Mutating an antibody Fv against phosphoenolpyruvate--glycerone phosphotransferase

The target is phosphoenolpyruvate--glycerone phosphotransferase from Bacillota: MVSILLVSHSTKIAEGTLELIKQMTQEKVRIEIAAGTTDGRLGTNACLIEEKIKEMWTEDGVLIFVDLGSAVMSAQMALEDLEEGVKNKVFIVDAPFIEGALIAAVEASIGKNIYEVKNAAEEAKNMNKI

The starting Fv, numbered sequentially along each chain: VH: EVQLLESGGRLVQPGGSLTLSCAASGFTPDLSFMSWLRQAPGKGLEWVSGIDGKGNGKYYAASVKGRFTISRDNSKNTLYLQMNSLTADDTAVYYCAKLVLDPETGYLEIYWGQGTLVTVSS VL: DIQMTQSPSTLSASVGDRVNITCRASQSILKHVAWYQQKPGKAPKFLMYKGKPSKTGVPSRFSGSGSGTEFTLTISSLQPDDFATYYCQHLVEAPRTFGQGTKVEIK

A model of the two together, with the target as the first chain:
């Protein structure tokens, strides 16, 4: 089953997003958080992201969702430190943080593969709320 | 081919204000992280501030937080540092830097400008 | 904040010597360290990140090693062009702090 990593500057944002998704997927999908700095400030930490990926990784792969632009850089730096066999099953998804992660969790919970889940989540960037 | 060029450094009095600019040229359009760094005369390098590619995430060293504001204008490929409430401790050469990830190799390349001198003296 | 501590502060060496400059992080930064060379009156020059040299060209005598909290920049056979000040920097989280520098001087 595809797993999800929420990367955010704020632990509160990441935890709230996780709470919403758990309601929708009955906790079937593994979702982890990498948020904040070492001393609890707002920010992202490349080491925390890298460690979470290594801890949670399986052959089904990991999809990463990010809140802000420097979260992308932190996630990219973490990815570049991974072994080739691991790295090719880990993707940073170009999608809105909440909507993308929710769609990904739903698709993962019904057994879609990483490419199907990634493509579904990316569609959220083109959807209007109005 | 690629170049970062800082400008705006000059002599200012304590309590004064100053805006630094850094023009980026020769880069393909990108959303790379950019930073300001400084070096006081005869001293080491100090990280001052950073900004994400879209200009939304802004970060400051404790020594400048609340006094300095980082910004960028991506349509002009230009980075800015607004410095207020300057003190003698802010006297330094200010450098801009751009952190670029190579998508093919995964190498991180870090480009530096040549610096602009800010002197805070009464 | 993560602190970077370099040693030694000053190093006297002769052309042909093997030079080791160390950098210690206050907590694990895995391999996320950058090294810079700076000559008097010049901007710093990026040497390498995670032991991978800059694409702009770095002599093969320069190498970076270490992980966790201890990192080393090695110059295998010092050349006249290598007399400069060297800095390490962590790239893990803001603020991305520097070590205080190591000046390599002619003995």
């Amino acid at each position: 089953m595809v797993s999800i990593l929420l990367v955010s500057h704020s632990t509160k944002i990441a935890e709230g997003t996780l709470e919403l998704i758990k309601q929708m997927t009955q906790e079937k999908v593994r979702i982890e958080i990498a948020a904040g700095t070492t001393d609890g400030r707002l920010g992202t930490n490349a080491c925390l992201i890298e460690e979470k990926i290594k801890e949670m990784w399986t052959e089904d792969g990991v999809l990463i969702f990010v809140d802000l632009g420097s979260a992308v850089m932190s996630a990219q730096m973490a990815l570049e430190d991974l072994e080739e066999g691991v790295k090719n099953k880990v993707f940073i998804v170009d999608a809105p943080f909440i909507e993308g992660a929710l769609i990904a969790a739903v698709e993962a919970s019904i057994g879609k593969n990483i490419y199907e889940v990634k493509n579904a989540a990316e569609e959220a960037k083109n959807m209007n709320k109005i | 081919e690629v170049q970062l060029l800082e400008s705006g450094g000059r002599l200012v009095q304590p309590g004064g204000s100053l805006t630094l600019s850094c023009a980026a040229s020769g880069f393909t359009p990108d959303l790379s992280f950019m930073s300001w760094l400084r070096q006081a005369p005869g001293k080491g390098l100090e990280w001052v501030s950073g900004i994400d590619g879209k200009g939304n995430g802004k970060y400051y060293a404790a020594s400048v937080k609340g006094r300095f504001t980082i910004s960028r204008d991506n349509s002009k490929n230009t980075l800015y540092l607004q410095m207020n409430s300057l003190t003698a401790d802010d006297t330094a050469v200010y450098y801009c830097a751009k952190l670029v990830l190579d998508p093919e190799t995964g190498y991180l390349e870090i480009y530096w400008g040549q610096g602009t001198l800010v002197t805070v003296s009464s | 904040d993560i602190q970077m501590t370099q040693s030694p502060s000053t190093l006297s060496a002769s052309v042909g010597d093997r030079v080791n400059i160390t950098c210690r992080a206050s907590q694990s930064i895995l391999k996320h360290v950058a090294w810079y060379q700076q000559k008097p009156g010049k901007a710093p020059k990026f040497l390498m990140y995670k032991g991978k040299p800059s694409k702009t060209g770095v002599p093969s005598r320069f190498s970076g090693s270490g992980s966790g909290t201890e990192f080393t920049l090695t110059i295998s056979s010092l050349q006249p062009d290598d007399f400069a000040t060297y800095y390490c920097q962590h790239l893990v989280e803001a603020p991305r702090t520097f070590g205080q520098g190591t000046k390599v001087e002619i003995k």

All structures and binding outcomes here are computed predictions, not measurements.

Round 1 is light-chain Q27Y/H32Y. Gln27 hydrogen-bonds to target Thr38, while His32 rests on target Ala46 and Met77 and bonds to Glu50. The variant is predicted to engage the target more strongly than the start, and becomes the incumbent. Tyr27 loses its bond, but Tyr32 keeps histidine's contacts and adds target Cys47, so its larger ring is the likelier contributor.

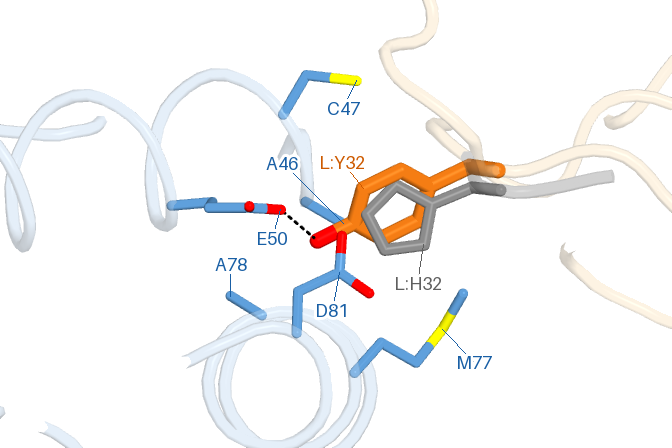
Light-chain H32Y (old side chain gray, new orange) beside target Ala46, Cys47, Glu50 and Met77 (blue). Dashes in these pictures mark polar contacts in a single prediction; a bond that most other predictions lack is treated as absent in the text.

Round 2 pairs heavy-chain G106V with light-chain Y49P. Gly106 grazes target Glu80, and Tyr49 lies against target Met77. Modelled binding is impaired relative to the incumbent. Val106 meets Glu80, but Pro49 leaves Met77, probably a poor trade of hydrophobic packing.

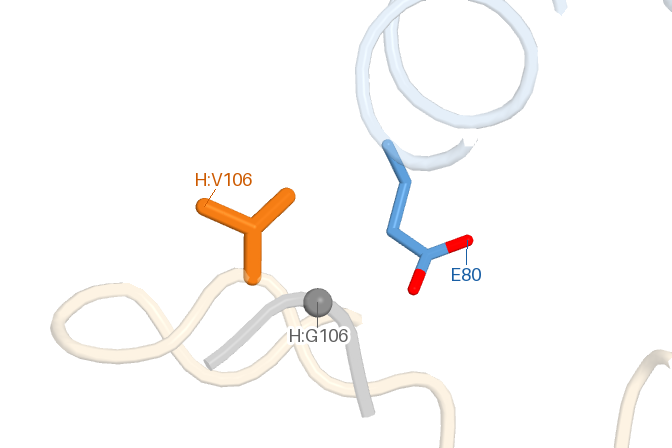
Heavy-chain G106V beside target Glu80.

Round 3 combines heavy-chain Y59L/P103T/T105I with light-chain V92I. Tyr59 bonds to target His9 and Ser70, Pro103 and Thr105 are peripheral, and Val92 touches target Asn45, Ala46 and Cys47. Predicted binding drops sharply. Leu59 loses both bonds and Ile92 loses Asn45, though neither change is isolated.

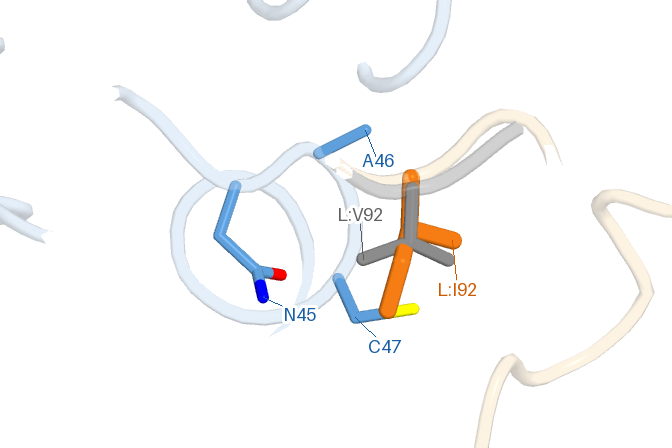
Light-chain V92I beside target Asn45, Ala46 and Cys47.

Round 4 brings heavy-chain N56I/Y107E and light-chain Y27Q/K31R. Only Tyr27 has a steady contact, with target Thr38. This variant seems, in the model, to bind more strongly, and all four mutations carry forward. Gln27 regains its Thr38 bond and Arg31 forms a salt bridge with target Asp81. These polar links plausibly help, since Ile56 and Glu107 only skim the target.

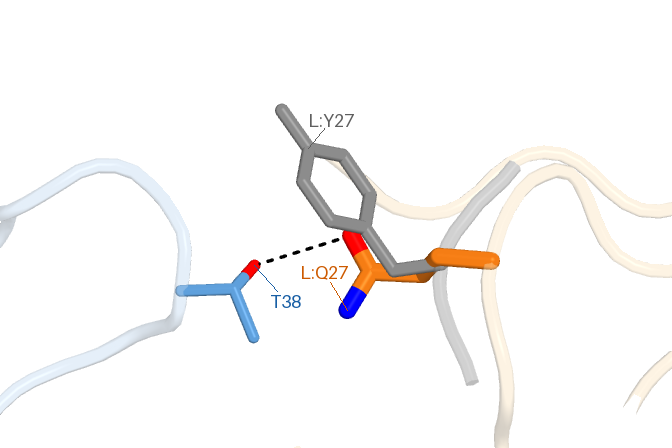
Light-chain Y27Q beside target Thr38.

Round 5 tries heavy-chain L99A/G106A with light-chain R31K/P95F. Arg31 pairs with target Asp81; the others touch little or nothing. This one is a discard, predicted to bind worse. Phe95 reaches target Thr37 and Arg41, and Ala106 meets Glu80, but the salt bridge goes and heavy-chain Phe33 slips off target Met73. The losses may outweigh the new packing.

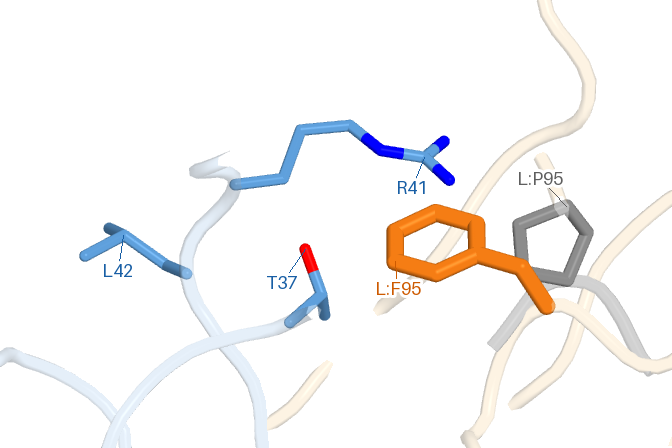
Light-chain P95F beside target Thr37, Arg41 and Leu42.

Round 6 is heavy-chain F33L with light-chain Y49D/L91R/V92W. Phe33 covers target Ser70 and Met73, Tyr49 and Leu91 flank target Met77, and Val92 sits against target Asn45 through Cys47. The variant is expected to engage far less strongly than the incumbent. No reliable complex emerges, so I can only guess that charges beside methionine, or tryptophan's bulk, fit badly.

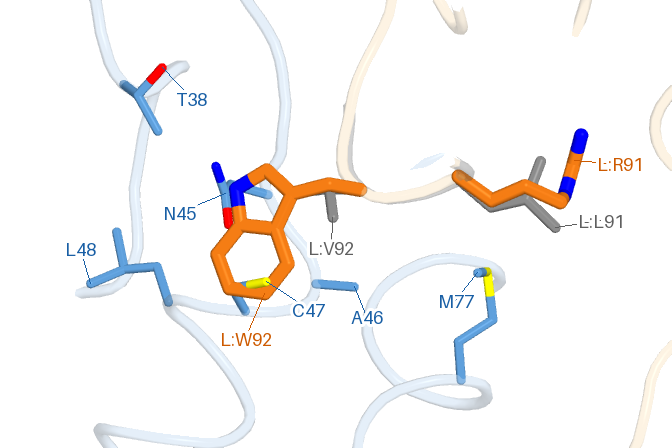
Light-chain V92W/L91R laid onto the earlier pose, beside target Asn45, Ala46, Cys47 and Met77.

Round 7 takes heavy-chain G106Y and light-chain Q27R/S28R/Y32W. Gly106 and Ser28 are marginal, while Gln27 and Tyr32 bond to target Thr38 and Glu50 respectively. Computed binding is impaired. Tyr106 and Trp32 cover more surface, but both hydrogen bonds disappear, suggesting that bulk cannot replace well-placed polar groups here.

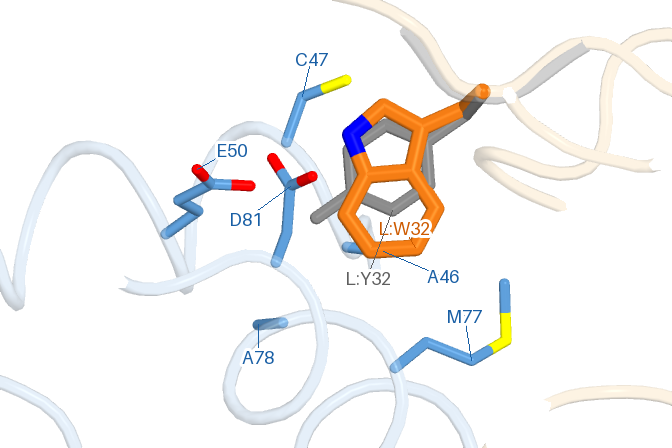
Light-chain Y32W beside target Ala46, Cys47, Glu50, Met77 and Ala78.

Round 8 pairs heavy-chain L101F with light-chain R31A. Leu101 lies across target Met73, Gln76 and Met77, and Arg31 bridges to target Asp81. Predicted binding stays level, so the incumbent remains. Phe101 swaps Met73 for Glu80, and light-chain Tyr32 now touches Asp81. The lost salt bridge is apparently either dispensable or compensated.

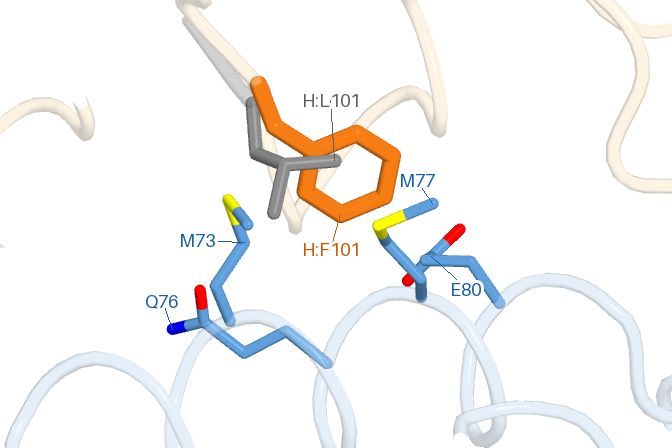
Heavy-chain L101F beside target Met73, Gln76, Met77 and Glu80.

Round 9 combines heavy-chain T105E with light-chain S28L/Y32S/E93R. Thr105 and Ser28 are peripheral, Tyr32 spans target Ala46 and Met77, and Glu93 bonds to target Thr38 and Asn45 while pairing with Arg41. The model suggests far weaker binding. It finds no trustworthy pose. Serine removes the ring, and arginine would face the positive Arg41; either could be responsible.

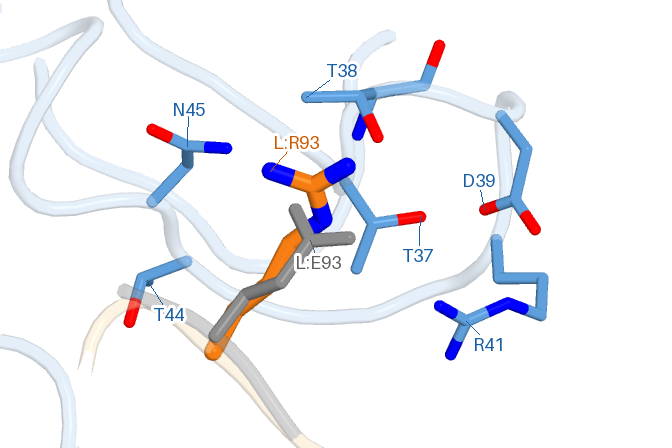
Light-chain E93R laid onto the earlier pose, beside target Thr38, Asp39, Arg41 and Asn45.

Round 10 is light-chain I29W/L91F, whose old residues brush target Cys47 and Met77 respectively. It is discarded, with weaker predicted binding. Phe91 settles on Met77, but Trp29 gains nothing and light-chain Lys50 loses links to target Met77 and Glu80. The larger side chains may displace their neighbours.

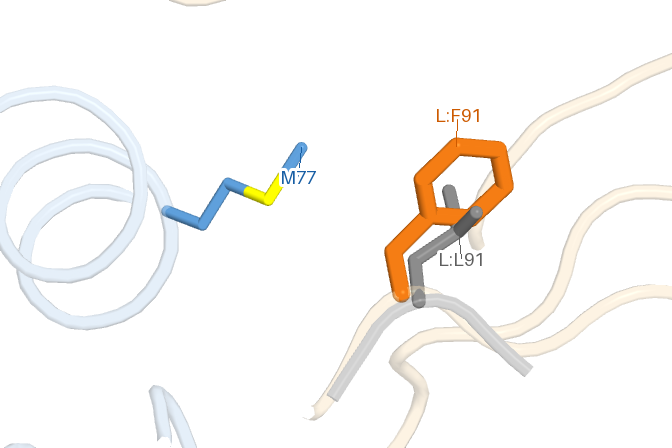
Light-chain L91F beside target Met77.

Round 11 is heavy-chain F33L/G53Q/G57S/P103T. Only Phe33 makes steady contact, with target Ser70 and Met73. The variant is predicted to engage more strongly and becomes the incumbent. Leu33 keeps Met73, Ser57 bonds to Ser70, and Thr103 meets target Gln76. Unchanged heavy-chain Leu31 now lies on target Val72, Met73 and Gln76, so a closer fit along this helix is a plausible explanation.

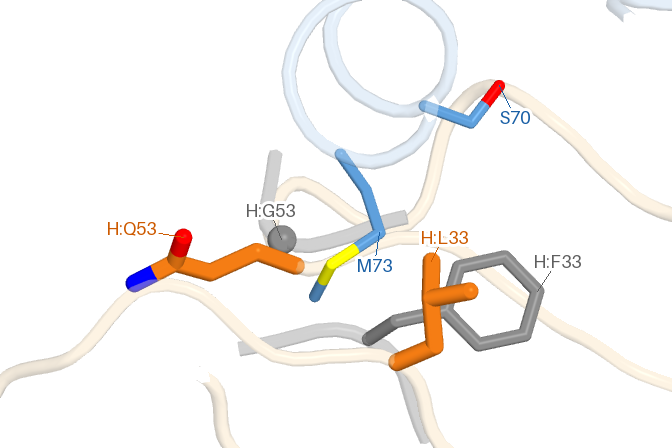
Heavy-chain F33L/G53Q beside target Ser70 and Met73.

Round 12 tries heavy-chain Y59L/T103I with light-chain S28P/L30F. Tyr59 bonds to target His9 and Ser70, Thr103 touches target Gln76, Ser28 is marginal, and Leu30 covers target Cys47 and Glu50. Modelled binding is essentially unchanged, and the incumbent stays. Leu59 loses its bonds, but heavy-chain Ser57 picks up His9 and Phe30 adds target Glu51, perhaps compensating.

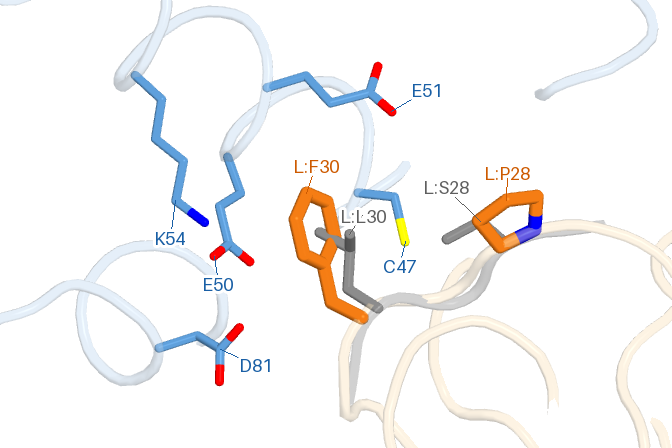
Light-chain L30F/S28P beside target Cys47, Glu50 and Glu51.

Round 13 brings heavy-chain L33F/I56S/S57N and light-chain V92S. Leu33 touches target Met73, Ile56 grazes target Leu68, Ser57 bonds to target Ser70, and Val92 contacts target Ala46 and Cys47. Predicted binding drops. Asn57 keeps its bond, but heavy-chain Tyr59 loses Ser70, Phe33 loosens from Met73 and Ser92 leaves Cys47. Poorer hydrophobic packing is a likely factor.

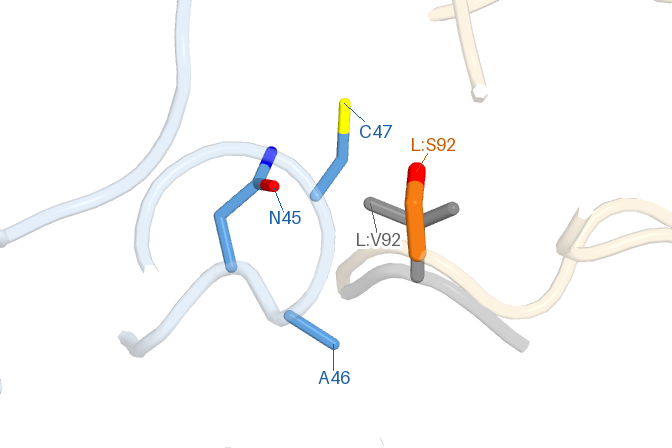
Light-chain V92S beside target Asn45, Ala46 and Cys47.

Round 14 is heavy-chain L31I/S57G/Y59R/L99E. Both leucines touch target Met73, while Ser57 and Tyr59 bond to target Ser70. The variant seems, computationally, to bind about as strongly as the incumbent, which stays. Ile31 preserves its packing and Arg59 bonds to the backbone of target Leu42. Glu99 withdraws from Met73 and both Ser70 bonds vanish, so the contacts don't readily explain the tie.

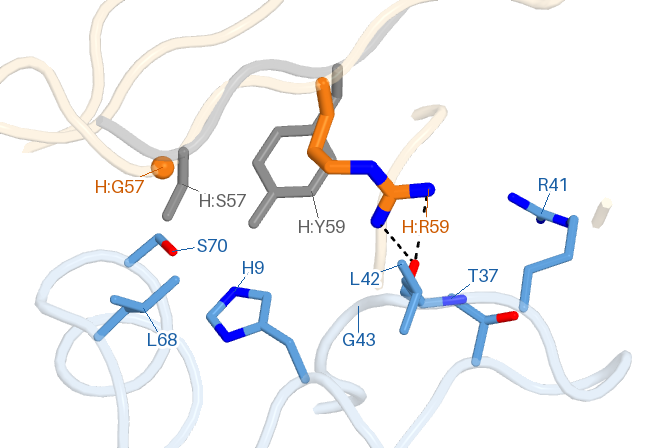
Heavy-chain Y59R/S57G beside target His9, Leu42 and Ser70.

Round 15 combines heavy-chain L101V with light-chain Q27Y/Y32M/V92Y. Leu101 spans target Met73 to Glu80, Gln27 bonds to target Thr38, and Tyr32 and Val92 share target Ala46 and Cys47. It is another discard, predicted to bind far worse. No dependable pose results. Losing the ring at 32, crowding 92 and shortening 101 are all suspects.

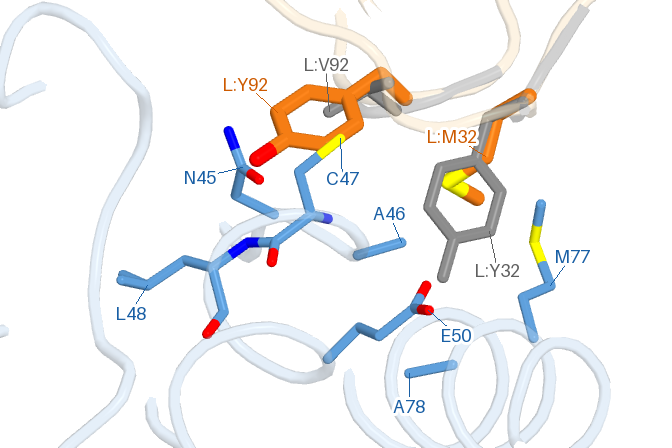
Light-chain Y32M/V92Y laid onto the earlier pose, beside target Ala46, Cys47, Glu50 and Met77.

Round 16 is light-chain I29G/R31Y. Ile29 skims target Cys47, and Arg31 pairs with target Asp81. The variant is expected to engage less strongly than the incumbent. Tyr31 finds no partner, and light-chain Val92 loses Cys47. Since round 8 tolerates losing the salt bridge, glycine loosening the loop may matter too.

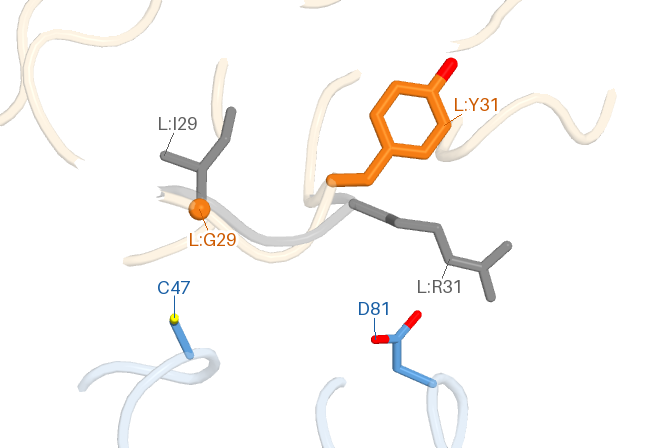
Light-chain R31Y/I29G beside target Cys47 and Asp81.

Round 17 tries heavy-chain S32L/L101I with light-chain L30S/R96N. Ser32 and Arg96 are marginal, Leu101 spans target Met73 to Glu80, and Leu30 covers target Cys47 and Glu50. Predicted binding is impaired. Ser30 bonds to target Glu50 and Asp81 but gives up Cys47, while Ile101 loses Met77 and Glu80. Exposed hydrogen bonds probably don't repay that lost packing.

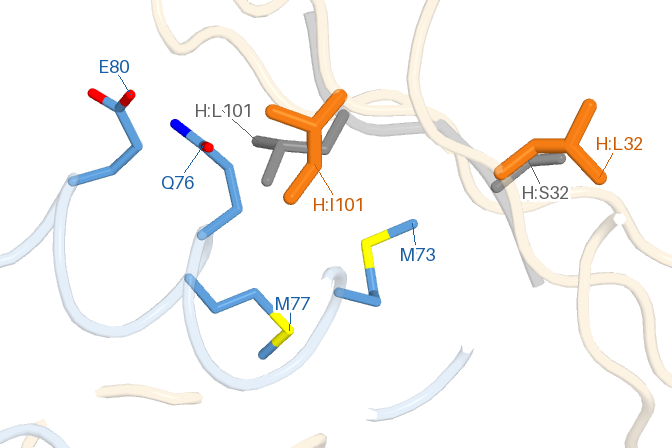
Heavy-chain L101I/S32L beside target Met73, Gln76, Met77 and Glu80.

The overall best comes from round 11 and is predicted to bind far better than the start. It carries heavy-chain F33L/G53Q/N56I/G57S/P103T/Y107E and light-chain K31R/H32Y: VH: EVQLLESGGRLVQPGGSLTLSCAASGFTPDLSLMSWLRQAPGKGLEWVSGIDQKGISKYYAASVKGRFTISRDNSKNTLYLQMNSLTADDTAVYYCAKLVLDTETGELEIYWGQGTLVTVSS VL: DIQMTQSPSTLSASVGDRVNITCRASQSILRYVAWYQQKPGKAPKFLMYKGKPSKTGVPSRFSGSGSGTEFTLTISSLQPDDFATYYCQHLVEAPRTFGQGTKVEIK

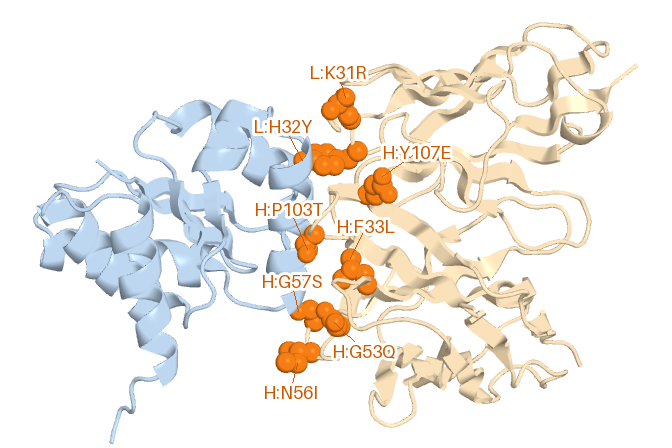
The final complex, target pale blue and binder pale orange, with changed side chains as orange spheres.

No mutation is tested alone, so individual preferences are inferences. The predictions favor hydrophobic cover over target Met73, Met77 and Cys47, supplied by heavy-chain Leu31, Leu33 and Leu101 and light-chain Leu30, Tyr32, Leu91 and Val92. Tyrosine seems to suit light-chain 32 because it both packs and bonds to target Glu50.

Around that core, the predictions favor matched polar groups: light-chain Gln27 for target Thr38, acidic light-chain Glu93 for target Arg41, and basic light-chain Arg31 and Lys50 near target Asp81. Heavy-chain Ser57 and Tyr59 bond to target Ser70, though they, like Arg31, appear replaceable in some combinations.

The predictions argue against replacing light-chain Tyr32 or Val92, reversing the charge of light-chain Glu93, putting valine or isoleucine at heavy-chain 101, and enlarging heavy-chain Gly106. Extra bulk that costs existing contacts tends not to pay.